Student: The target is a DA1-like protein from Solanaceae, and the binder is a 70-residue minibinder.

Target sequence: MVFVSRIALGATLAHELMHAWMRVQGYPGLSLPIEEGLSQVMAHKWLEWQSFAGDDYMKGTSDKVQFLRNLKEFLKYGIEKRHSEAYGHGFREVKWAVERYGLRYTLEHIARTRKLPE

Starting design: MSASDARLRRFADLFADDPPRFLRILRRAGPRRARRALRRYLRAGGSARDPRRIARFFDAAYLGEDDLRQ

Folding the sequences together gives this model.
């Protein structure tokens, strides 16, 4: 059952790729909550993006599909309910900004001001 | 803004155009946490073809085109 590990590790990969992207693109001086919050938002969006009716999953395996949907929601919940300042509060603040303004606008605003858009 | 936009597109394009090359660059020169996360993802059943899904995800998320994916 490697697909369980794949989904969880995919979320971790999305998180770490966002860090790598910011490092390569030269966004120095971001506060820890913004940087980790952005990375957690990308992990969360990756989980939301996963479809279990599509390319990578067997059709007609309803118990497996339901298990994967439950696992996805469990992993999203873990991101949403973290208690730490950077991973918990940072995630929630960045997520609200991304939902209101979109990822592109939010990133450009952060790059310009080092702050989240209001 | 074109610079930030261009950088995100180049990241997604490299994934889409030459996933094996992007993965080799990441393995050799990427941050330690990203290299480890990539290795674990591939070992868990990921293939070289899966980077296209990751590249499409970053592109769609950045441009706000999540609905167009489905």
């Amino acid at each position: 059952m490697v697909f369980v590990s794949r989904i969880a590790l995919g979320a971790t990969l999305a998180h770490e790729l966002m860090h790598a992207w910011m490092r390569v693109q030269g966004y120095p001086g971001l506060s820890l909550p913004i940087e980790e919050g952005l990375s957690q938002v990308m992990a969360h969006k990756w989980l939301e993006w996963q479809s279990f009716a599509g390319d990578d999953y067997m059709k007609g395996t309803s118990d497996k599909v339901q298990f994967l949907r439950n696992l996805k929601e469990f992993l999203k919940y873990g991101i949403e309910k973290r208690h730490s300042e950077a991973y918990g509060h940072g995630f929630r603040e960045v997520k609200w900004a991304v939902e209101r303004y979109g990822l592109r606008y939010t990133l450009e605003h952060i790059a310009r001001t080092r702050k989240l858009p209001e | 803004m074109s610079a930030s936009d261009a950088r995100l597109r180049r990241f997604a394009d490299l994934f889409a155009d030459d996933p094996p090359r992007f993965l080799r660059i990441l393995r050799r020169a990427g941050p330690r946490r990203a290299r480890r996360a990539l290795r674990r993802y591939l070992r868990a059943g990921g293939s070289a073809r899966d980077p296209r899904r990751i590249a499409r995800f970053f592109d769609a998320a950045y441009l706000g085109e999540d609905d167009l994916r489905q």

How does this design sit on the target?

Tutor: Its placement is too uncertain to name any contacts. All the structures and binding outcomes here are computed predictions, not measurements. Each step is compared with the baseline, the best design so far, which at first is the starting design.

Student: Suppose I'm thinking of ordering Y41S. Does it bind better or worse than the baseline?

Tutor: Worse; predicted binding drops. The replacement trades a large aromatic ring in the binder's third helix for a small polar side chain. Neither version has a reliable placement, so the loss of useful nonpolar surface is only a possibility.

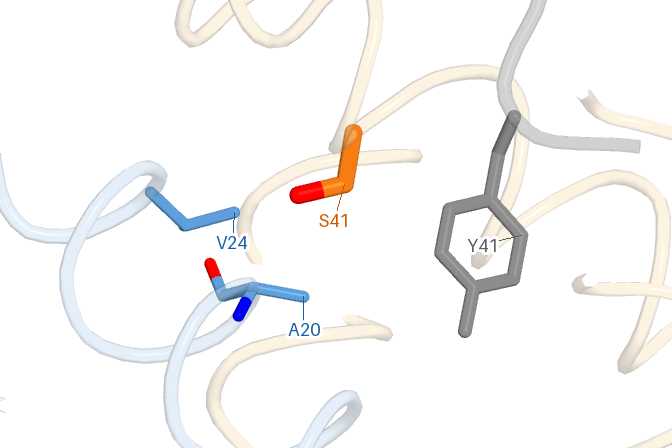
Y41S near target Ala20 and Val24, with the old binder laid onto the new pose, the old side chain gray, the new one orange and target residues blue. Dashes in these pictures mark polar contacts in a single prediction; the text goes by what most predictions agree on, which may be fewer bonds.

Student: In which direction does R33F push binding?

Tutor: Downward, by prediction. Binder Arg33, also in the third helix, gives up its positive charge for a hydrophobic ring. The complex remains uncertain, so no particular contact accounts for the drop.

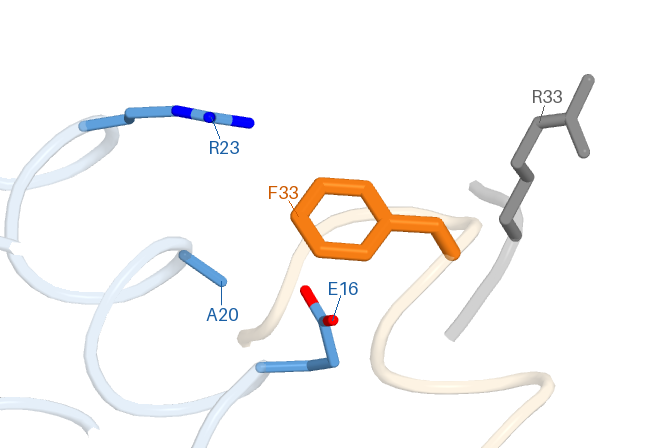
R33F with target Glu16, Ala20 and Arg23, the old binder overlaid on the new pose.

Student: If we swap in A61V, does the binder hold on any differently?

Tutor: Yes, its modelled hold weakens. Valine branches close to the backbone and generally suits helices less well than alanine. That might matter here in the fourth helix, but there are no dependable contacts to check.

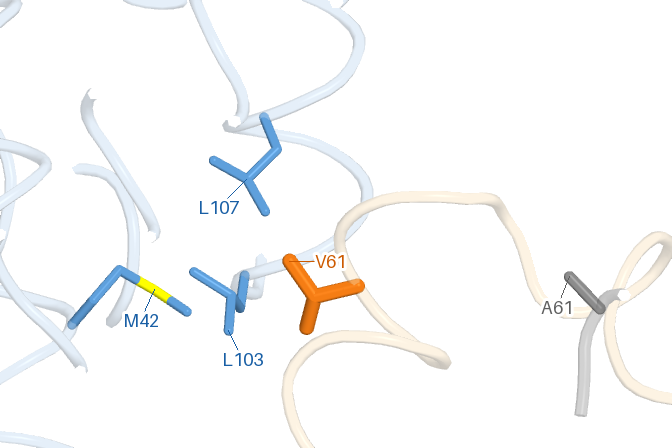
A61V with target Met42, Leu103 and Leu107, the old binder overlaid on the new pose.

Student: Is complex formation favoured or disfavoured by F57R?

Tutor: Disfavoured, in the prediction. A hydrophobic ring in the binder's fourth helix becomes a flexible, charged chain, which is generally costly to bury. Whether it is buried here is unclear, since neither version settles on the target.

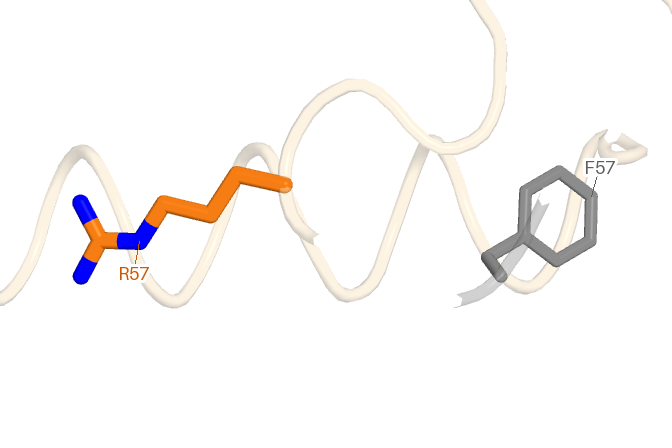
F57R, with the old binder overlaid on the new pose and no target residue close enough to draw.

Student: If we make R53F, do we lose affinity?

Tutor: Yes, predicted affinity falls. This is the opposite exchange, charge for ring, one turn earlier in the same helix. The added hydrophobic surface leaves the binder's position just as unresolved.

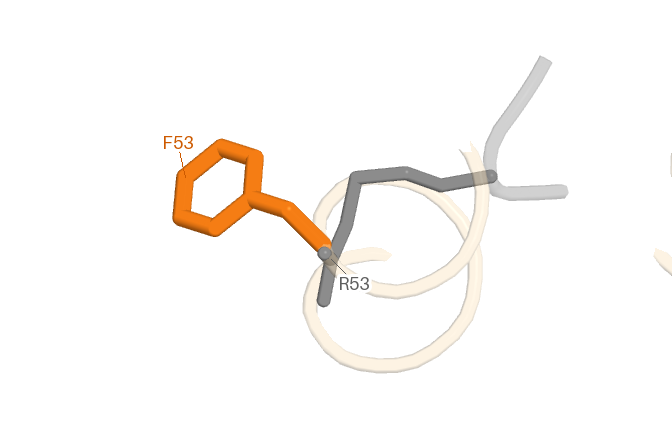
R53F, with the old binder overlaid on the new pose and no target residue nearby.

Student: Would Y62T bind better or worse than the baseline?

Tutor: Worse, as computed. Threonine keeps a hydroxyl in the fourth helix but lacks tyrosine's ring and reach. Either could matter, though without a trustworthy complex that stays a guess.

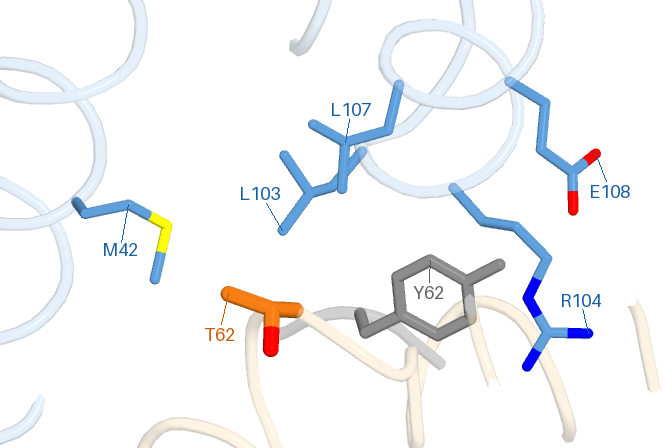
Y62T with target Met42, Leu103, Arg104, Leu107 and Glu108.

Student: Which way does R40Y move binding?

Tutor: Downward, in the model. The third helix loses a positive charge and gains an aromatic ring. The binder still finds no clear seat, so contacts offer no explanation.

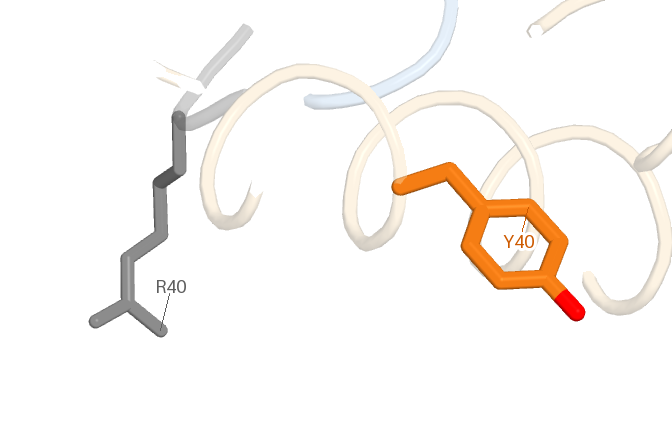
R40Y, with the old binder overlaid on the new pose and no target residue within drawing range.

Student: Does swapping in D50S change the binder's hold?

Tutor: Yes, it is predicted to lose hold. Serine removes a negative charge from the fourth helix while keeping the position small and polar. Placement is uncertain before and after, leaving the cause open.

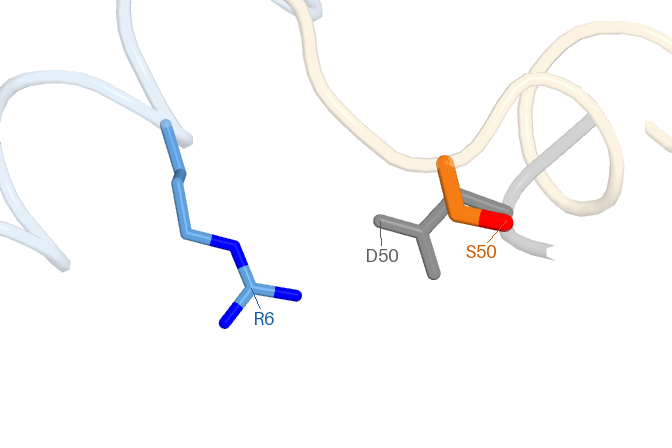
D50S with target Arg6.

Student: Does F57V favour or disfavour the complex?

Tutor: It disfavours the modelled complex. Valine stays hydrophobic, yet does worse than binder Phe57, as arginine does. That suggests the ring's size or shape matters, although none of these versions has reliable contacts. The starting design remains the baseline.

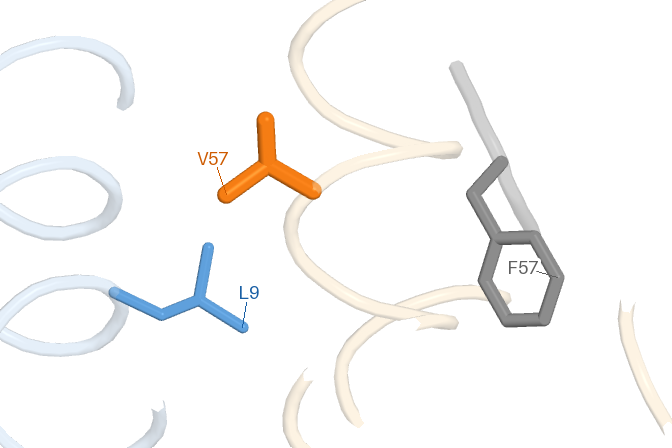
F57V with target Leu9, the old binder overlaid on the new pose.

Student: Does P31L cost us affinity?

Tutor: No, we gain a great deal of predicted affinity. The binder now takes a well-defined position, with its Leu31, in the loop before the third helix, resting against target Ala20 and Arg23. Leucine suits alanine's methyl group and the hydrocarbon stretch of arginine. Removing proline also frees the backbone, so the gain may come from the new contacts, a better loop shape, or both. P31L enters the baseline.

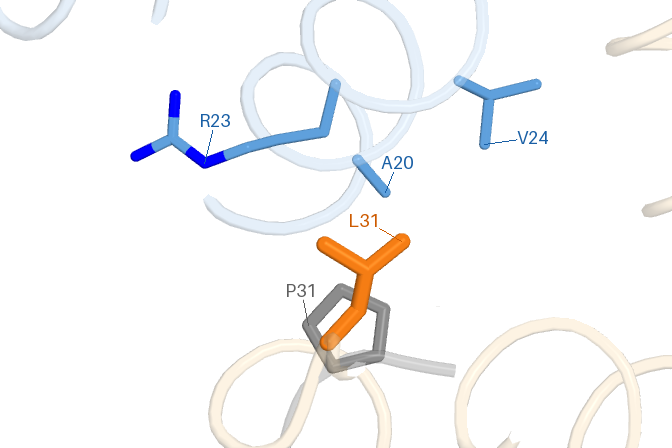
P31L with target Ala20, Arg23 and Val24.

Student: If I order F57Y on top of that, should I expect better or worse binding?

Tutor: Better; predicted binding improves. Binder Phe57 lies against target Met42, Lys45, Trp46 and Trp49, whereas Tyr57 keeps only Met42 and Lys45 at this step. Other contacts appear along the fourth helix: binder Ile54 meets target Ala14, binder Asp59 hydrogen-bonds to target Trp21, and binder Tyr62 reaches target Tyr27. Tyrosine retains the ring that arginine and valine lack, and its hydroxyl may nudge the helix into a better fit. The baseline becomes P31L+F57Y.

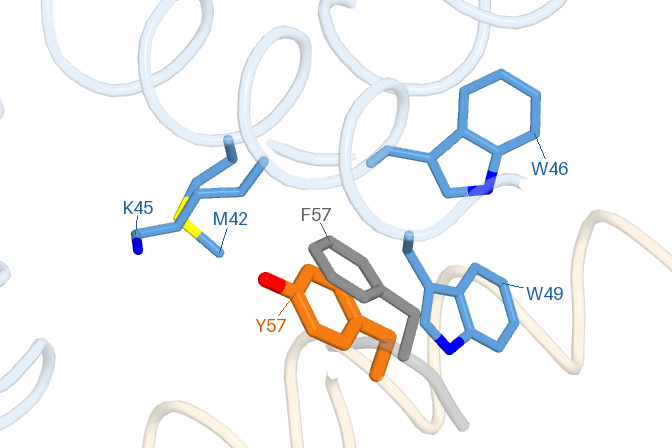
F57Y with target Met42, Lys45, Trp46 and Trp49.

Student: In which direction does A37V push binding?

Tutor: Steeply downward, by prediction. Binder Ala37, in the third helix, nestles against target Thr12, Leu13 and Glu16. With valine, the binder can no longer be placed reliably. The likely reading is that the two helices approach too closely here to accommodate extra methyl groups. Alanine stays.

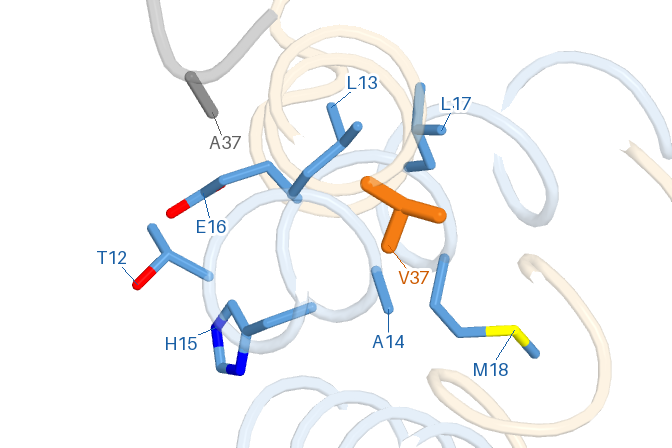
A37V laid onto the earlier design's pose, with target residues including Thr12, Leu13, Glu16 and Leu17.

Student: With A44H swapped in, does the binder hold on any differently?

Tutor: Not really; the predicted hold is about the same. Binder Ala44, at the end of the third helix, only grazes target Val2, Ser5 and Leu9, while histidine makes fuller contact with that leucine. There seems to be room for a ring at this edge, but little reward for it. The baseline is unchanged.

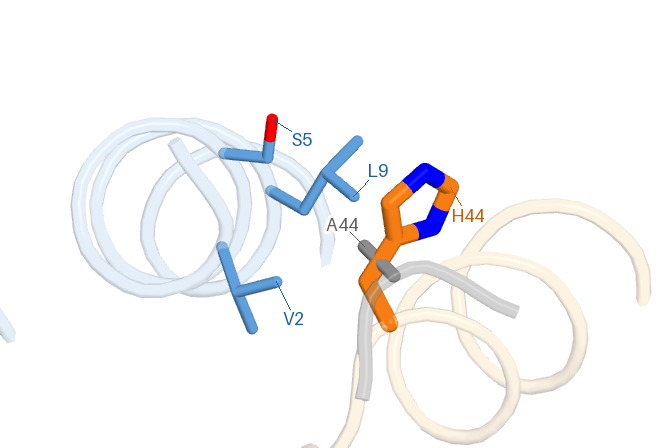
A44H with target Val2, Ser5 and Leu9.

Student: Is complex formation favoured or disfavoured by L8I?

Tutor: Strongly disfavoured, as modelled. Binder Leu8, in a loop near the start of the chain, leans on target Gln25, which isoleucine hardly reaches. The binder also shifts, separating its Tyr41 from target Arg6 and its Tyr62 from target Tyr27. Leucine and isoleucine are the same size but branch at different carbons, so a local change of shape may be unsettling the wider interface. Leucine stays.

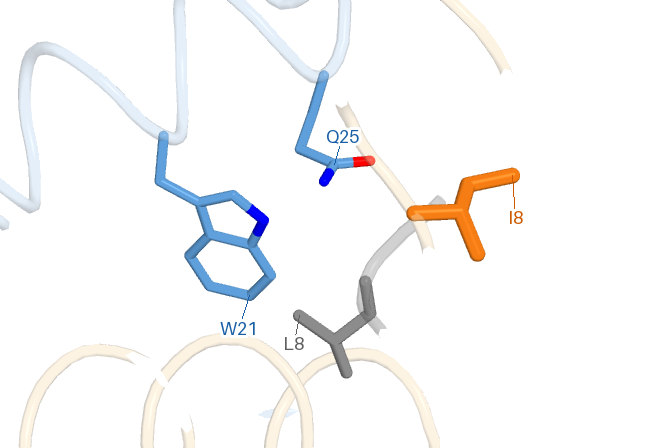
L8I with target Trp21 and Gln25.

Student: If we make A29R, do we lose affinity?

Tutor: No, predicted affinity rises. Neither alanine nor arginine at this position in the second helix keeps up a contact with the target. Elsewhere, binder Leu8 gains target Val24, while binder Arg53 leaves target Trp49 and binder Tyr62 leaves target Tyr27. These changes don't clearly explain the gain, which may be an indirect effect of charge or helix position. A29R is carried forward.

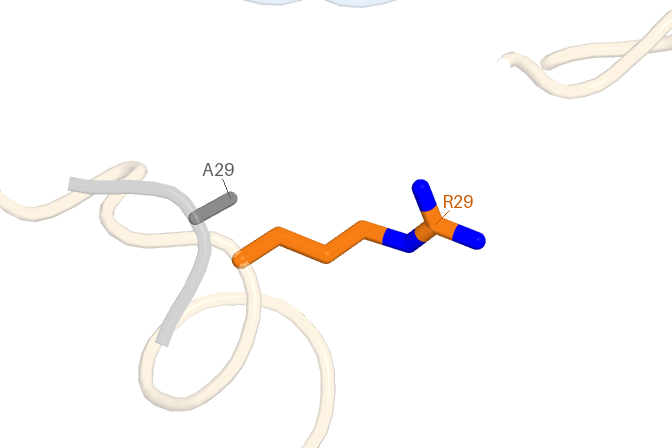
A29R, with no target residue close enough to draw.

Student: And if I order Y41V, does it bind better or worse than this baseline?

Tutor: Far worse; predicted binding drops sharply. Binder Tyr41 spreads across target Arg6, Leu9, Gly10, Leu13 and Trp46, and with valine the binder loses its defined position. Glycine has no side chain, so it probably leaves a hollow that a ring can cover and valine cannot. A need for a large side chain also fits the earlier Y41S result. Tyrosine stays.

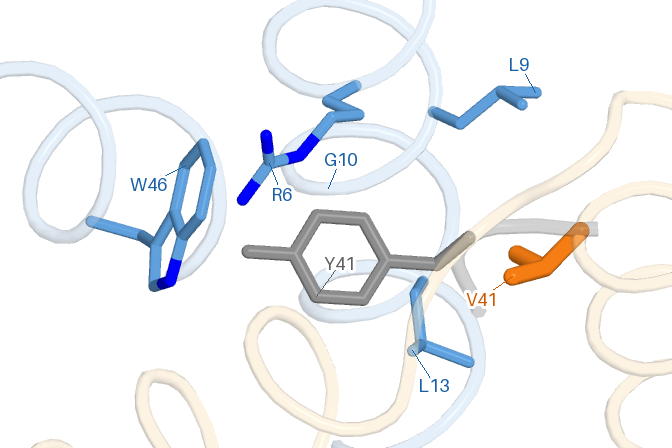
Y41V with target Arg6, Leu9, Gly10, Leu13 and Trp46.

Student: Which way does A37R send binding?

Tutor: Far downward, in the prediction. The close fit of binder Ala37 against target Thr12, Leu13 and Glu16 again gives way to an uncertain complex. Arginine could in principle pair with that glutamate, but a charged replacement and a hydrophobic one both fare badly, which points to lack of space.

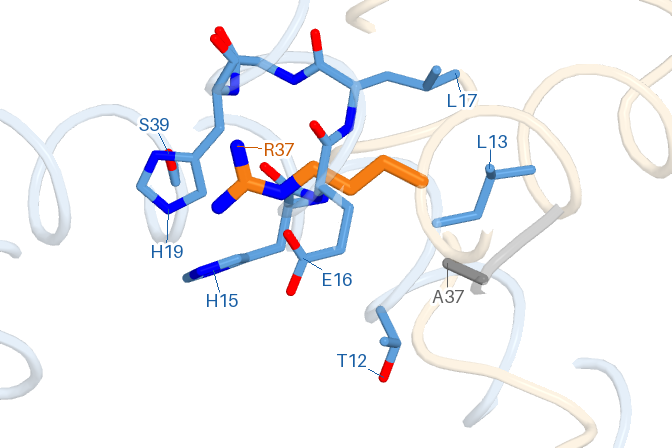
A37R laid onto the earlier design's pose, with target residues including Thr12, Leu13, His15 and Glu16.

Student: Which design comes out best overall?

Tutor: A29R+P31L+F57Y, which is predicted to bind far better than the start and has a confidently modelled interface.

Final design: MSASDARLRRFADLFADDPPRFLRILRRRGLRRARRALRRYLRAGGSARDPRRIARYFDAAYLGEDDLRQ

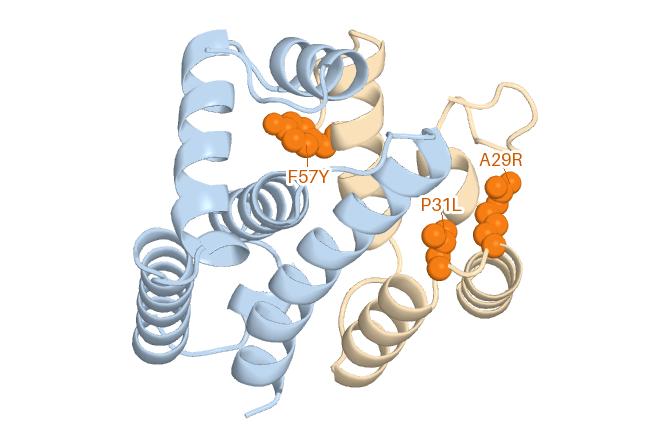
The whole final complex, with the target pale blue, the binder pale orange and the side chains that differ from the start as orange spheres.

Student: So what does this target want from a binder?

Tutor: The predictions favour closely fitted, mostly hydrophobic coverage of its helical face. On the binder, that means leucine at 31 against target Ala20 and Arg23, a small alanine at 37 against target Thr12, Leu13 and Glu16, and a broad tyrosine at 41 over target Gly10 and its neighbours. They also favour leucine at 8, which in the final complex touches target Val24 and makes a backbone hydrogen bond to target Gln25. Tyrosine does best at 57, ending up against target Met42, Lys45, Trp49 and Leu103. Arginine at 29 helps without a lasting contact of its own.

Binder Phe11 and Phe58 both cover target Leu17 and Trp21, and binder Leu38 and Ile54 meet target Leu13, though no step tests those binder positions. Polar links include a salt bridge from binder Arg33 to target Glu16 and a hydrogen bond from binder Asp59 to target Trp21.

The predictions argue against extra bulk at binder position 37, losing the rings at 41 or 57, keeping proline at 31, and treating isoleucine as interchangeable with leucine at 8.